Target, a DinB-like domain-containing protein from Sphingobacteriaceae: MSIKSDKQTLLQSLKFYEEFLKTVNEDVFLTTPPIDGWAYSEVYSHILGANLMSFIALEKCLNKTAEIKTKKPDWRVRLILFLGRFPPGKLKVPDSVADLVKKITKEEASNQLIRIRKKIEELNINFKNFDANYKMKHPRLGYLDAKNWLRFMVIHTRHHEKQIKRIAESFD

Starting nanobody: EVQLVESGGGLVQAGGSLRLSCVASGIGANLNFMAWYRQPPGNERDWVATIRSSSTQYADSVKGRFTVSRDNAKNTLYLQMNSLEPEDTATYYCWDVRRSIWGQGTLVTVSS

The two are predicted to dock like this:
């Protein structure tokens, strides 16, 4: 898939989150759903945080302030990136992190959505400085170049749309 | 692929009523998770109503005046709009939430 196509798919996915956010009042946005697990707020916080960190990693690859790694990613990772989706039945990208994802308000989610969308809109699809040897480490997927990071953002953001829809259906 | 086509918009006087329709077509079309939005002139799209398998929800500005419903046999989503106000003037869109597909919109103009 092309950089242009991935950029457009990511923007479309972010637009889904923007429009969906309008359908949920603040109380429901913050409420742990009947199916347990994350509230909408936590899913939004997660995808926004992941997209911001991924965009930073992408920029470091393009600016050549990332690590130099000449090996390609593991073949399983390359297959995920090629197919453009995570394997069925399996989860997910881990949250490695740091702390658990925290709830955010609808206003915070909306503001962060606009922020990351603008960053993606301004992304130059020519990738003039692209060198696949400059990579940033992803906690589960290993070292990824700038094109891999953009592809990951698409896969991850699209993946969580399904989670949002499942949460919505659980309140039925 | 699924397509959505809205209809039923037009000019109506304040206090009047209109019923909008959104016909879904294509293989796999269903109305299990649908929403109505509206875009007032010069403004962003605003959420109006959502219908899921067993529930409906409404924006505060339309609650009690608008009713969303569906007829699965006709693959048609409806928005019954009563007690219309000039502030209801907008292009109305249906949205298939699961597929993230929008219709082309139908214009409603409410004159005072």
């Amino acid at each position: 898939m092309s950089i242009k196509s991935d950029k457009q798919t990511l923007l479309q996915s972010l637009k889904f989150y923007e429009e969906f956010l309008k359908t949920v009042n603040e109380d429901v946005f913050l409420t742990t759903p009947p199916i347990d697990g994350w509230a909408y707020s936590e899913v939004y916080s997660h995808i926004l945080g992941a997209n911001l960190m991924s965009f930073i990693a992408l920029e470091k690859c393009l600016n050549k302030t990332a690590e130099i790694k000449t090996k390609k990613p593991d073949w399983r990772v390359r297959l995920i990136l090629f197919l453009g989706r995570f394997p069925p039945g399996k989860l997910k990208v881990p949250d490695s992190v740091a702390d658990l994802v925290k709830k955010i308000t609808k206003e915070e989610a909306s503001n962060q959505l606009i922020r990351i969308r603008k960053k993606i809109e301004e992304l130059n699809i020519n990738f003039k400085n692209f060198d696949a040897n400059y990579k940033m480490k992803h906690p589960r997927l290993g070292y990824l170049d700038a094109k891999n990071w953009l592809r990951f953002m698409v896969i991850h953001t699209r993946h969580h749309e399904k989670q949002i829809k499942r949460i919505a259906e659980s309140f039925d | 692929e699924v397509q959505l086509v809205e209809s039923g918009g037009g000019l109506v006087q304040a206090g009047g009523s209109l019923r909008l329709s959104c016909v879904a077509s294509g293989i796999g079309a269903n109305l299990n998770f649908m929403a109505w939005y509206r875009q007032p002139p010069g403004n962003e799209r605003d959420w109006v109503a959502t219908i899921r398998s067993s529930s409906t929800q409404y924006a505060d500005s339309v609650k009690g005046r608008f009713t969303v419903s569906r007829d699965n046999a006709k693959n048609t989503l409806y928005l019954q709009m009563n007690s219309l106000e000039p502030e209801d003037t907008a292009t109305y869109y249906c949205w298939d939430v699961r597929r993230s597909i929008w219709g082309q919109g139908t214009l409603v103009t409410v004159s005072s």

The site comprises the target's helical residues F16, E19, F20, K22, T23, V28, K165, A168 and E169, and its loop residues V24, N25, F171 and D172. Numbering is sequential along each chain and follows no antibody scheme. All structures and binding outcomes here are computed, and none comes from an experiment.

In the starting design, which is the first reference, the binder's framework residues Y37, R45, W47 and W102 meet the target between E19 and T23. From CDR3, W95 and V97 rest against the target's F20, and R98 forms a salt bridge with its E169. F33 in CDR1 contacts the target's A168, while CDR2 serines hydrogen-bond to its D172. All mutations are in the binder.

## Round 1

F33Y/S53V gives a large predicted loss. In the reference, F33 lies against the target's A168 and S53 hydrogen-bonds to its D172, but the variant cannot be placed reliably. Valine has no hydroxyl to offer an aspartate, and tyrosine lengthens the side chain at 33. Their effects cannot be separated here.

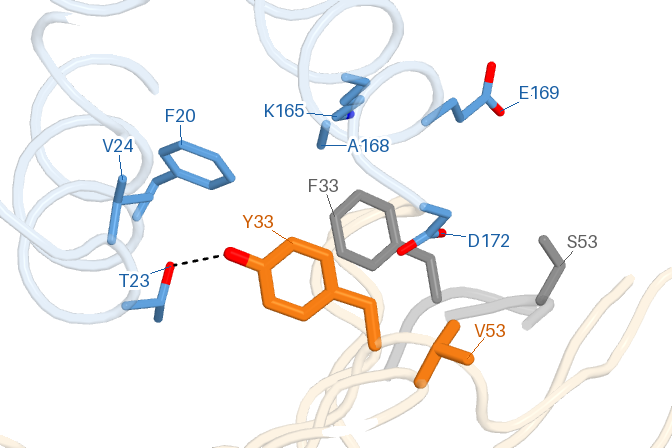
F33Y/S53V near the target's F20, T23, A168 and D172, with old side chains in gray, new ones in orange and target residues in blue. In every panel, a dashed line is a polar contact in that particular model; some don't hold up in repeat predictions, and the text doesn't count them.

## Round 2

R52Q/Q57Y/R98L is expected to be a stronger binder and becomes the reference. In CDR2, Y57 lies against the target's N25, where glutamine only grazed T23, and Q52 makes lighter contact with the target's D172 than arginine did. L98 gives up the salt bridge to the target's E169 but keeps the backbone hydrogen bond to K165.

Elsewhere, the binder's F33 gains contact with the target's F20 and T23, and N32 bonds to D172, while the binder's R45, S53 and S54 lose backbone hydrogen bonds. Closer packing may outweigh the lost polar contacts, although no single mutation can yet take the credit.

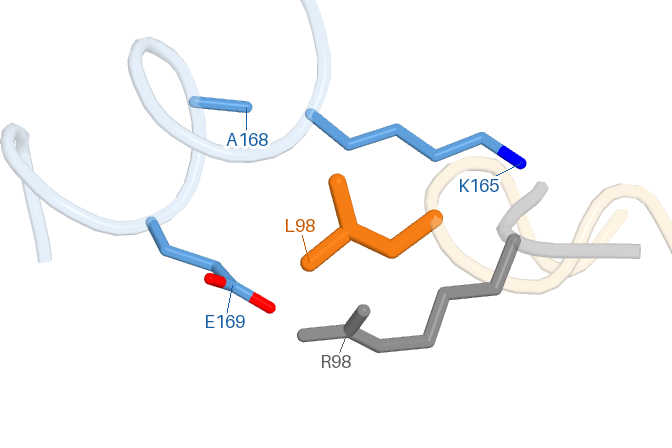
R98L beside the target's K165, A168 and E169.

## Round 3

F33Y/L98D/S100I is predicted to be severely damaging. No dependable complex emerges to compare with the reference, where F33 meets the target's F20, T23 and A168, L98 bonds through its backbone to K165, and S100 brushes F16 and K165. Aspartate at 98 would bring negative charge near the target's E169, a plausible penalty that this combination does not isolate.

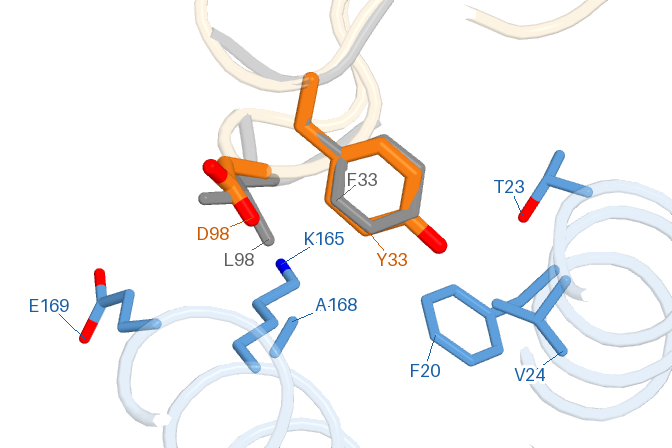
F33Y and L98D, laid onto the earlier design's pose, near the target's F20, T23, K165 and E169.

## Round 4

N32I/F33R/L98K also brings a large predicted loss, and its binding mode is unresolved. Isoleucine cannot make the side-chain hydrogen bonds available to N32, which bonded to the target's D172. Arginine replaces the ring at 33 with a charged group beside the target's nonpolar F20 and A168, and lysine adds another charge at 98. Any of these could contribute.

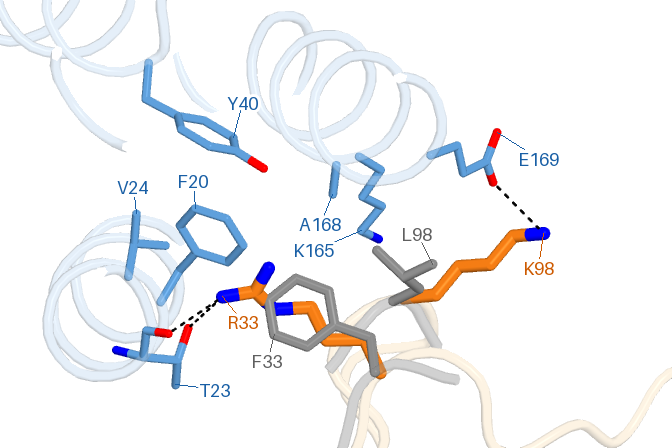
F33R and L98K near the target's F20, T23, A168 and E169.

## Round 5

V97G is expected to be a much weaker binder. Valine in CDR3 rests against the target's F20, whereas glycine only skims F16, F20 and K165. The binder's N32 also loses its bond to the target's D172, and new contacts from F33, S53 and L98 do not compensate. Removing the side chain probably leaves the F20 ring less well covered and may loosen the loop.

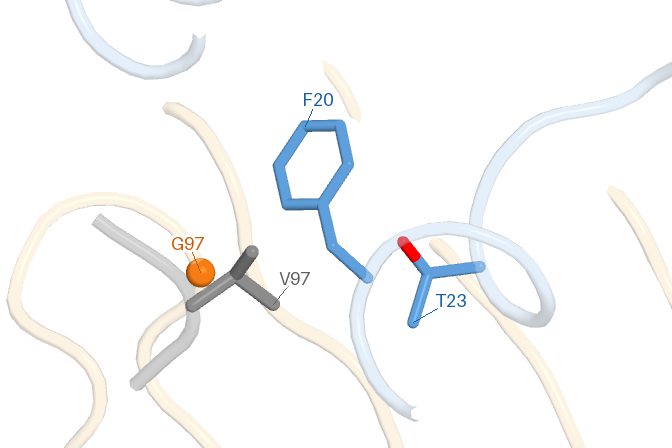
V97G beside the target's F20 and T23.

## Round 6

For F33R/A35P/Q52R, the predicted loss is large. The model finds no trustworthy placement for this variant. Arginine again removes the ring that covers the target's F20, T23 and A168, and proline at 35, close to the target's T23, could distort the binder's strand. Q52 had only glancing contacts, and arginine at that position was compatible with the starting complex, so suspicion falls more on the other two mutations.

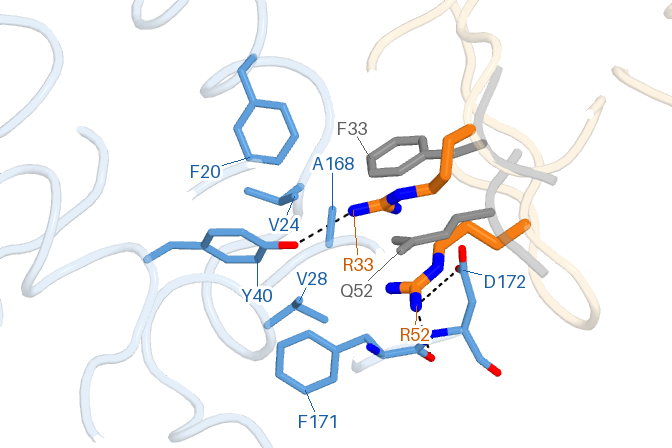
F33R and Q52R near the target's F20, A168, F171 and D172.

## Round 7

L98I is predicted to be tolerated, with essentially no change, and the reference keeps leucine. Isoleucine preserves the backbone hydrogen bond to the target's K165 and adds packing against that residue, while the binder's F33 loses contact with the target's T23. Either branched aliphatic side chain appears to suit this position.

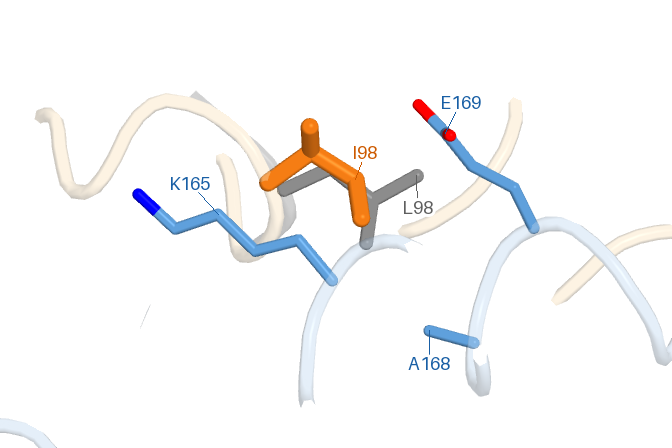
L98I beside the target's K165, A168 and E169.

## Round 8

Restoring arginine with L98R produces a large predicted loss. R98 lies against the target's A168 and E169 and forms a salt bridge with D172, and the binder's S100 gains contact with the target's F16. However, the backbone hydrogen bond to the target's K165 disappears. An exposed salt bridge may repay little of the cost of stripping water from its charges. Since arginine kept the K165 bond in the starting design, its loss here seems to depend on the surrounding residues.

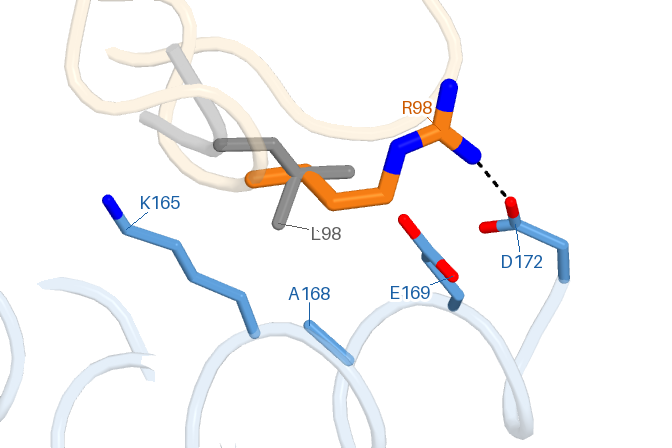
L98R beside the target's K165, A168, E169 and D172.

## Round 9

T50S/S53A/L98K is expected to bind far more weakly. Its position on the target is uncertain, so only the old contacts offer clues. Serine removes a methyl group from T50, which nestles against the target's T23 and bonds to its backbone. Alanine removes the hydroxyl at 53, where serine bonded to the target's D172. Lysine resembles the unfavorable arginine at 98, but its own share is unknown.

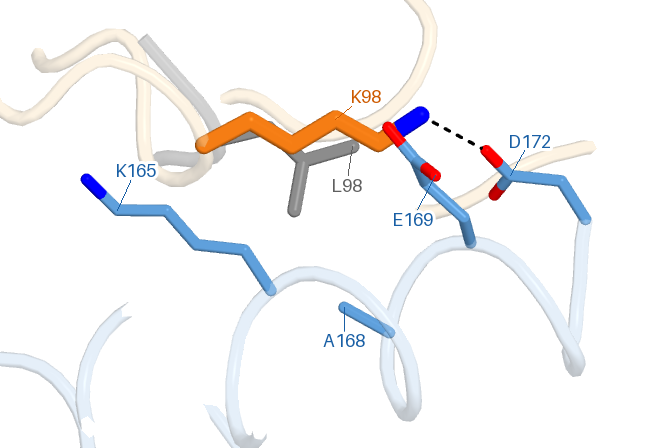
L98K beside the target's K165, A168, E169 and D172.

## Round 10

Y57A on its own is predicted to be highly damaging. Tyrosine lies against the target's N25, while alanine makes no lasting contact, and the binder's N32 loses its bond to the target's D172. A broad ring probably supplies the reach and surface needed to engage this target loop, which the original glutamine also failed to do.

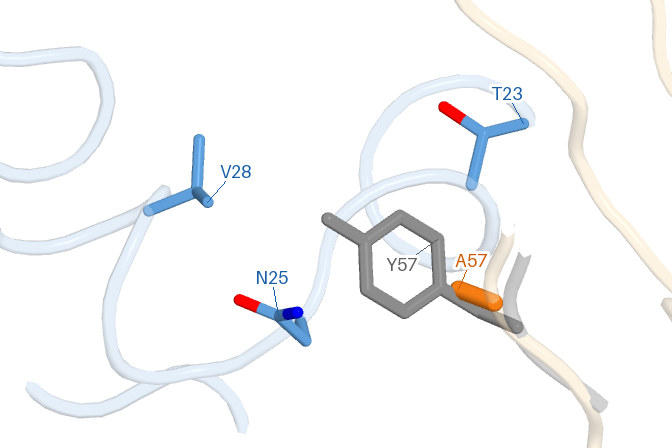
Y57A near the target's T23, N25 and V28.

## Round 11

F33I/A35N/T50Y leads to a large predicted loss, with no credible docked arrangement. All three positions contact the target's T23 in the reference, A35 only lightly. The mutations remove the ring at 33 and enlarge both 35 and 50, which may crowd this region and disrupt the bond from position 50 to the target's backbone.

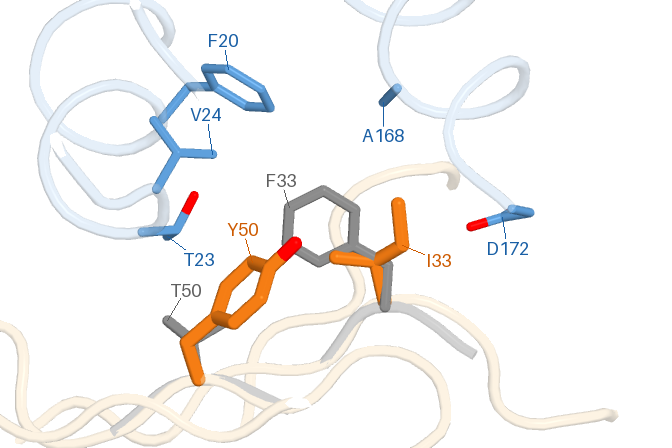
F33I and T50Y, laid onto the earlier design's pose, near the target's F20, T23 and A168.

## Round 12

F33Y/Q52R/Y57F is predicted to be about neutral and is not carried forward. Y33 retains the contacts with the target's F20, T23 and A168 and adds a hydrogen bond to T23. F57 still meets the target's N25, suggesting that this contact needs no hydroxyl. R52 remains marginal to the interface, and the binder's N32 loses its bond to the target's D172. Opposing effects may be cancelling.

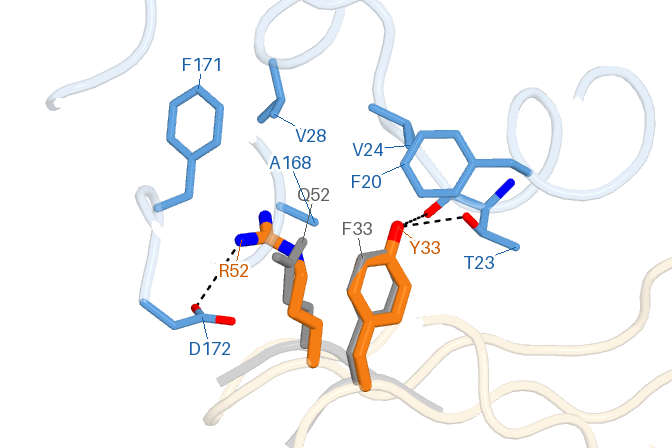
F33Y and Q52R near the target's F20, T23, V28, A168 and D172.

## Round 13

T50S alone is expected to be a weaker binder. Like threonine, serine touches the target's T23 and hydrogen-bonds to its backbone, so the contacts do not explain the loss. The missing methyl group may help fill the interface or orient the hydroxyl.

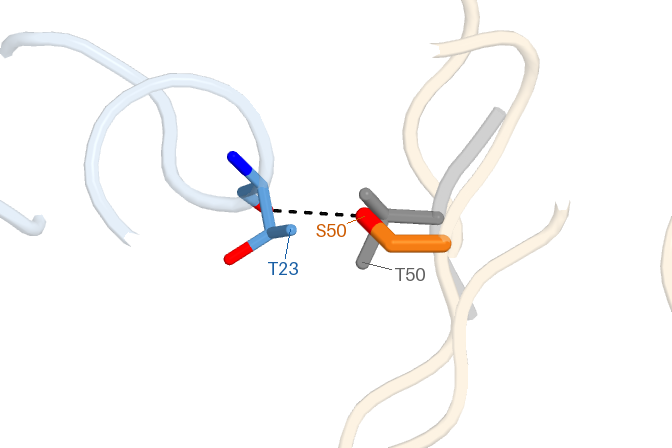
T50S beside the target's T23.

## Round 14

F33Y alone gives a predicted gain and enters the reference. The ring still lies against the target's F20 and A168, and its interaction with T23 changes from packing to a hydrogen bond. Tyrosine seems to suit a spot where nonpolar surface borders a polar threonine. The losses in rounds 1 and 3 therefore probably arose from the accompanying mutations or from the combinations.

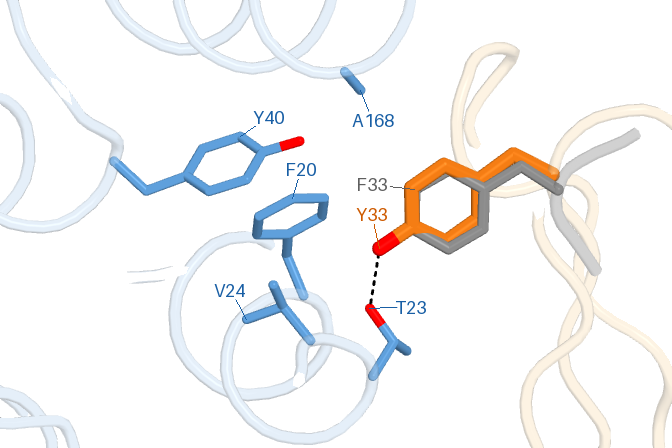
F33Y near the target's F20, T23, V24 and A168.

## Round 15

S53G/S100N is predicted to be advantageous, and both mutations are carried forward. G53 gives up the hydrogen bond to the target's D172 and barely reaches it. N100 trades serine's hydrogen bond to the target's K165 for contact with F16. The binder's L98 gains packing against the target's A168, while Q52 loses a bond to that residue's backbone. A closer CDR3 fit or greater backbone freedom in CDR2 could explain the gain, but neither mutation is tested alone.

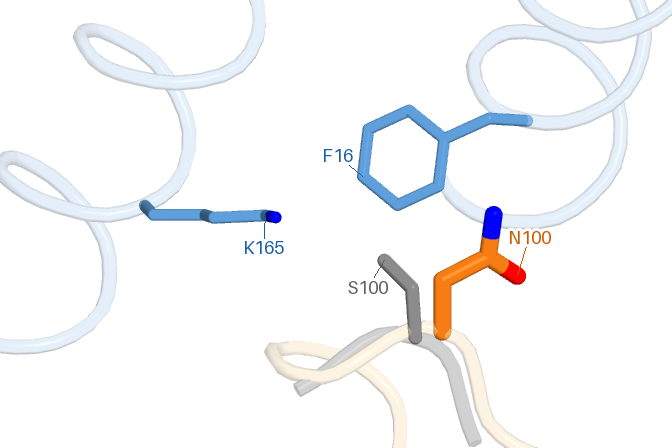
S100N beside the target's F16 and K165.

## Round 16

With Y33F/S55D/L98F, a much weaker binder is expected, and no reliable complex is obtained. Phenylalanine at 33 removes the hydroxyl that bonds to the target's T23, although earlier references docked without it. A ring at 98 may be too bulky for the space leucine occupies against the target's K165 and A168. S55 has no persistent contact in the reference, but aspartate there could be repelled by the target's D172.

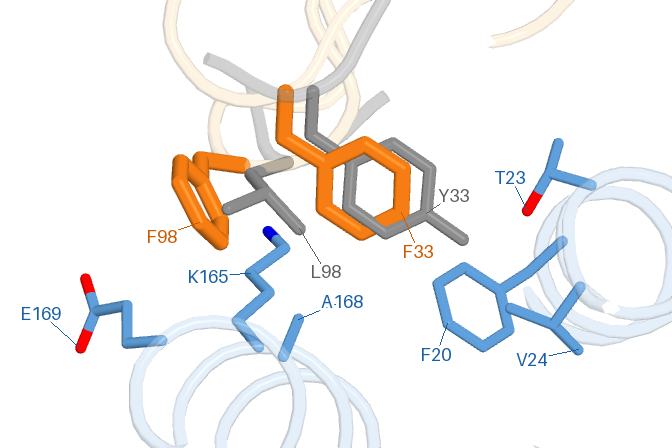
Y33F and L98F near the target's F20, T23, K165 and A168.

## Round 17

Y33I causes a large predicted loss. Isoleucine keeps contact with the target's A168 but no longer reaches F20 or T23. The binder's T50 also loses its bond to the target's T23 backbone, Y57 leaves N25, and L98 shifts from A168 to E169. New hydrogen bonds from the binder's R45 and Q52 do not make up for this. Hydrophobicity alone appears insufficient at 33, where an aromatic ring may hold the neighboring contacts in register.

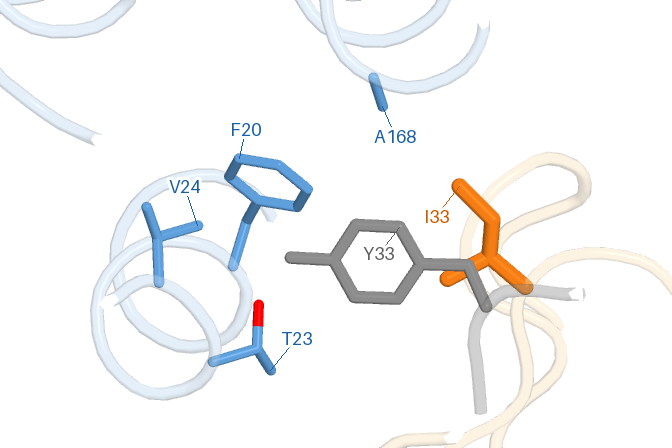
Y33I near the target's F20, T23, V24 and A168.

## Round 18

Y57H/W95L/L98I is predicted to be strongly damaging. H57 still meets the target's N25 and adds V24, whereas L95 loses tryptophan's whole footprint on the target's F16, E19, F20 and T23. I98 retains the target's A168 but loses K165, and the binder's N100 leaves F16, although V97 gains T23. Because L98I was tolerated earlier and histidine keeps its contact, W95L is the likeliest cause, though it is not isolated.

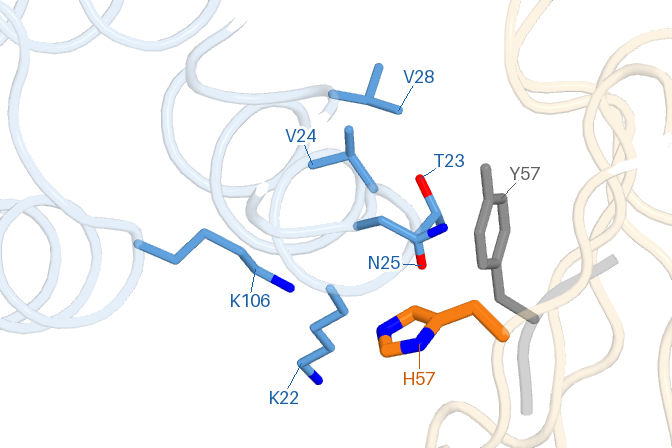
Y57H near the target's T23, V24, N25 and V28.

## What the target favors

The best design is the reference from round 15, carrying F33Y/R52Q/S53G/Q57Y/R98L/S100N. It has a confidently modelled interface and is expected to be a much stronger binder than the starting nanobody.

Final sequence: EVQLVESGGGLVQAGGSLRLSCVASGIGANLNYMAWYRQPPGNERDWVATIQGSSTYYADSVKGRFTVSRDNAKNTLYLQMNSLEPEDTATYYCWDVLRNIWGQGTLVTVSS

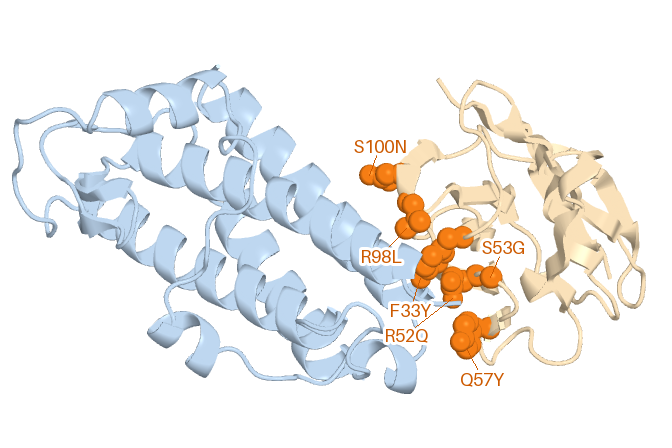
The final complex, with the target in pale blue, the binder in pale orange and the side chains that differ from the start as orange spheres.

The predictions favor close coverage of the target's F16, F20, T23 and A168. On the binder, this calls for an aromatic residue at 33, preferably tyrosine for its hydrogen bond to the target's T23, together with valine at 97 and probably tryptophan at 95. Threonine is preferred to serine at 50, a ring at 57 engages the target's N25, and leucine or isoleucine suits 98 beside the target's K165. The binder's G53 and N100 are favored as a pair. Its Y37 and W47 maintain framework contacts with the target's E19, K22 and T23, but are never varied.

The predictions disfavor shrinking the side chains at binder positions 33, 50, 57 and 97, and placing arginine at 98 despite the acidic target residues nearby. Other charged residues at 33 or 98 appear only in unfavorable combinations, so the evidence against them is weaker. Hydrogen bonds to the target's D172 seem dispensable when the packing around its F20 and T23 is preserved.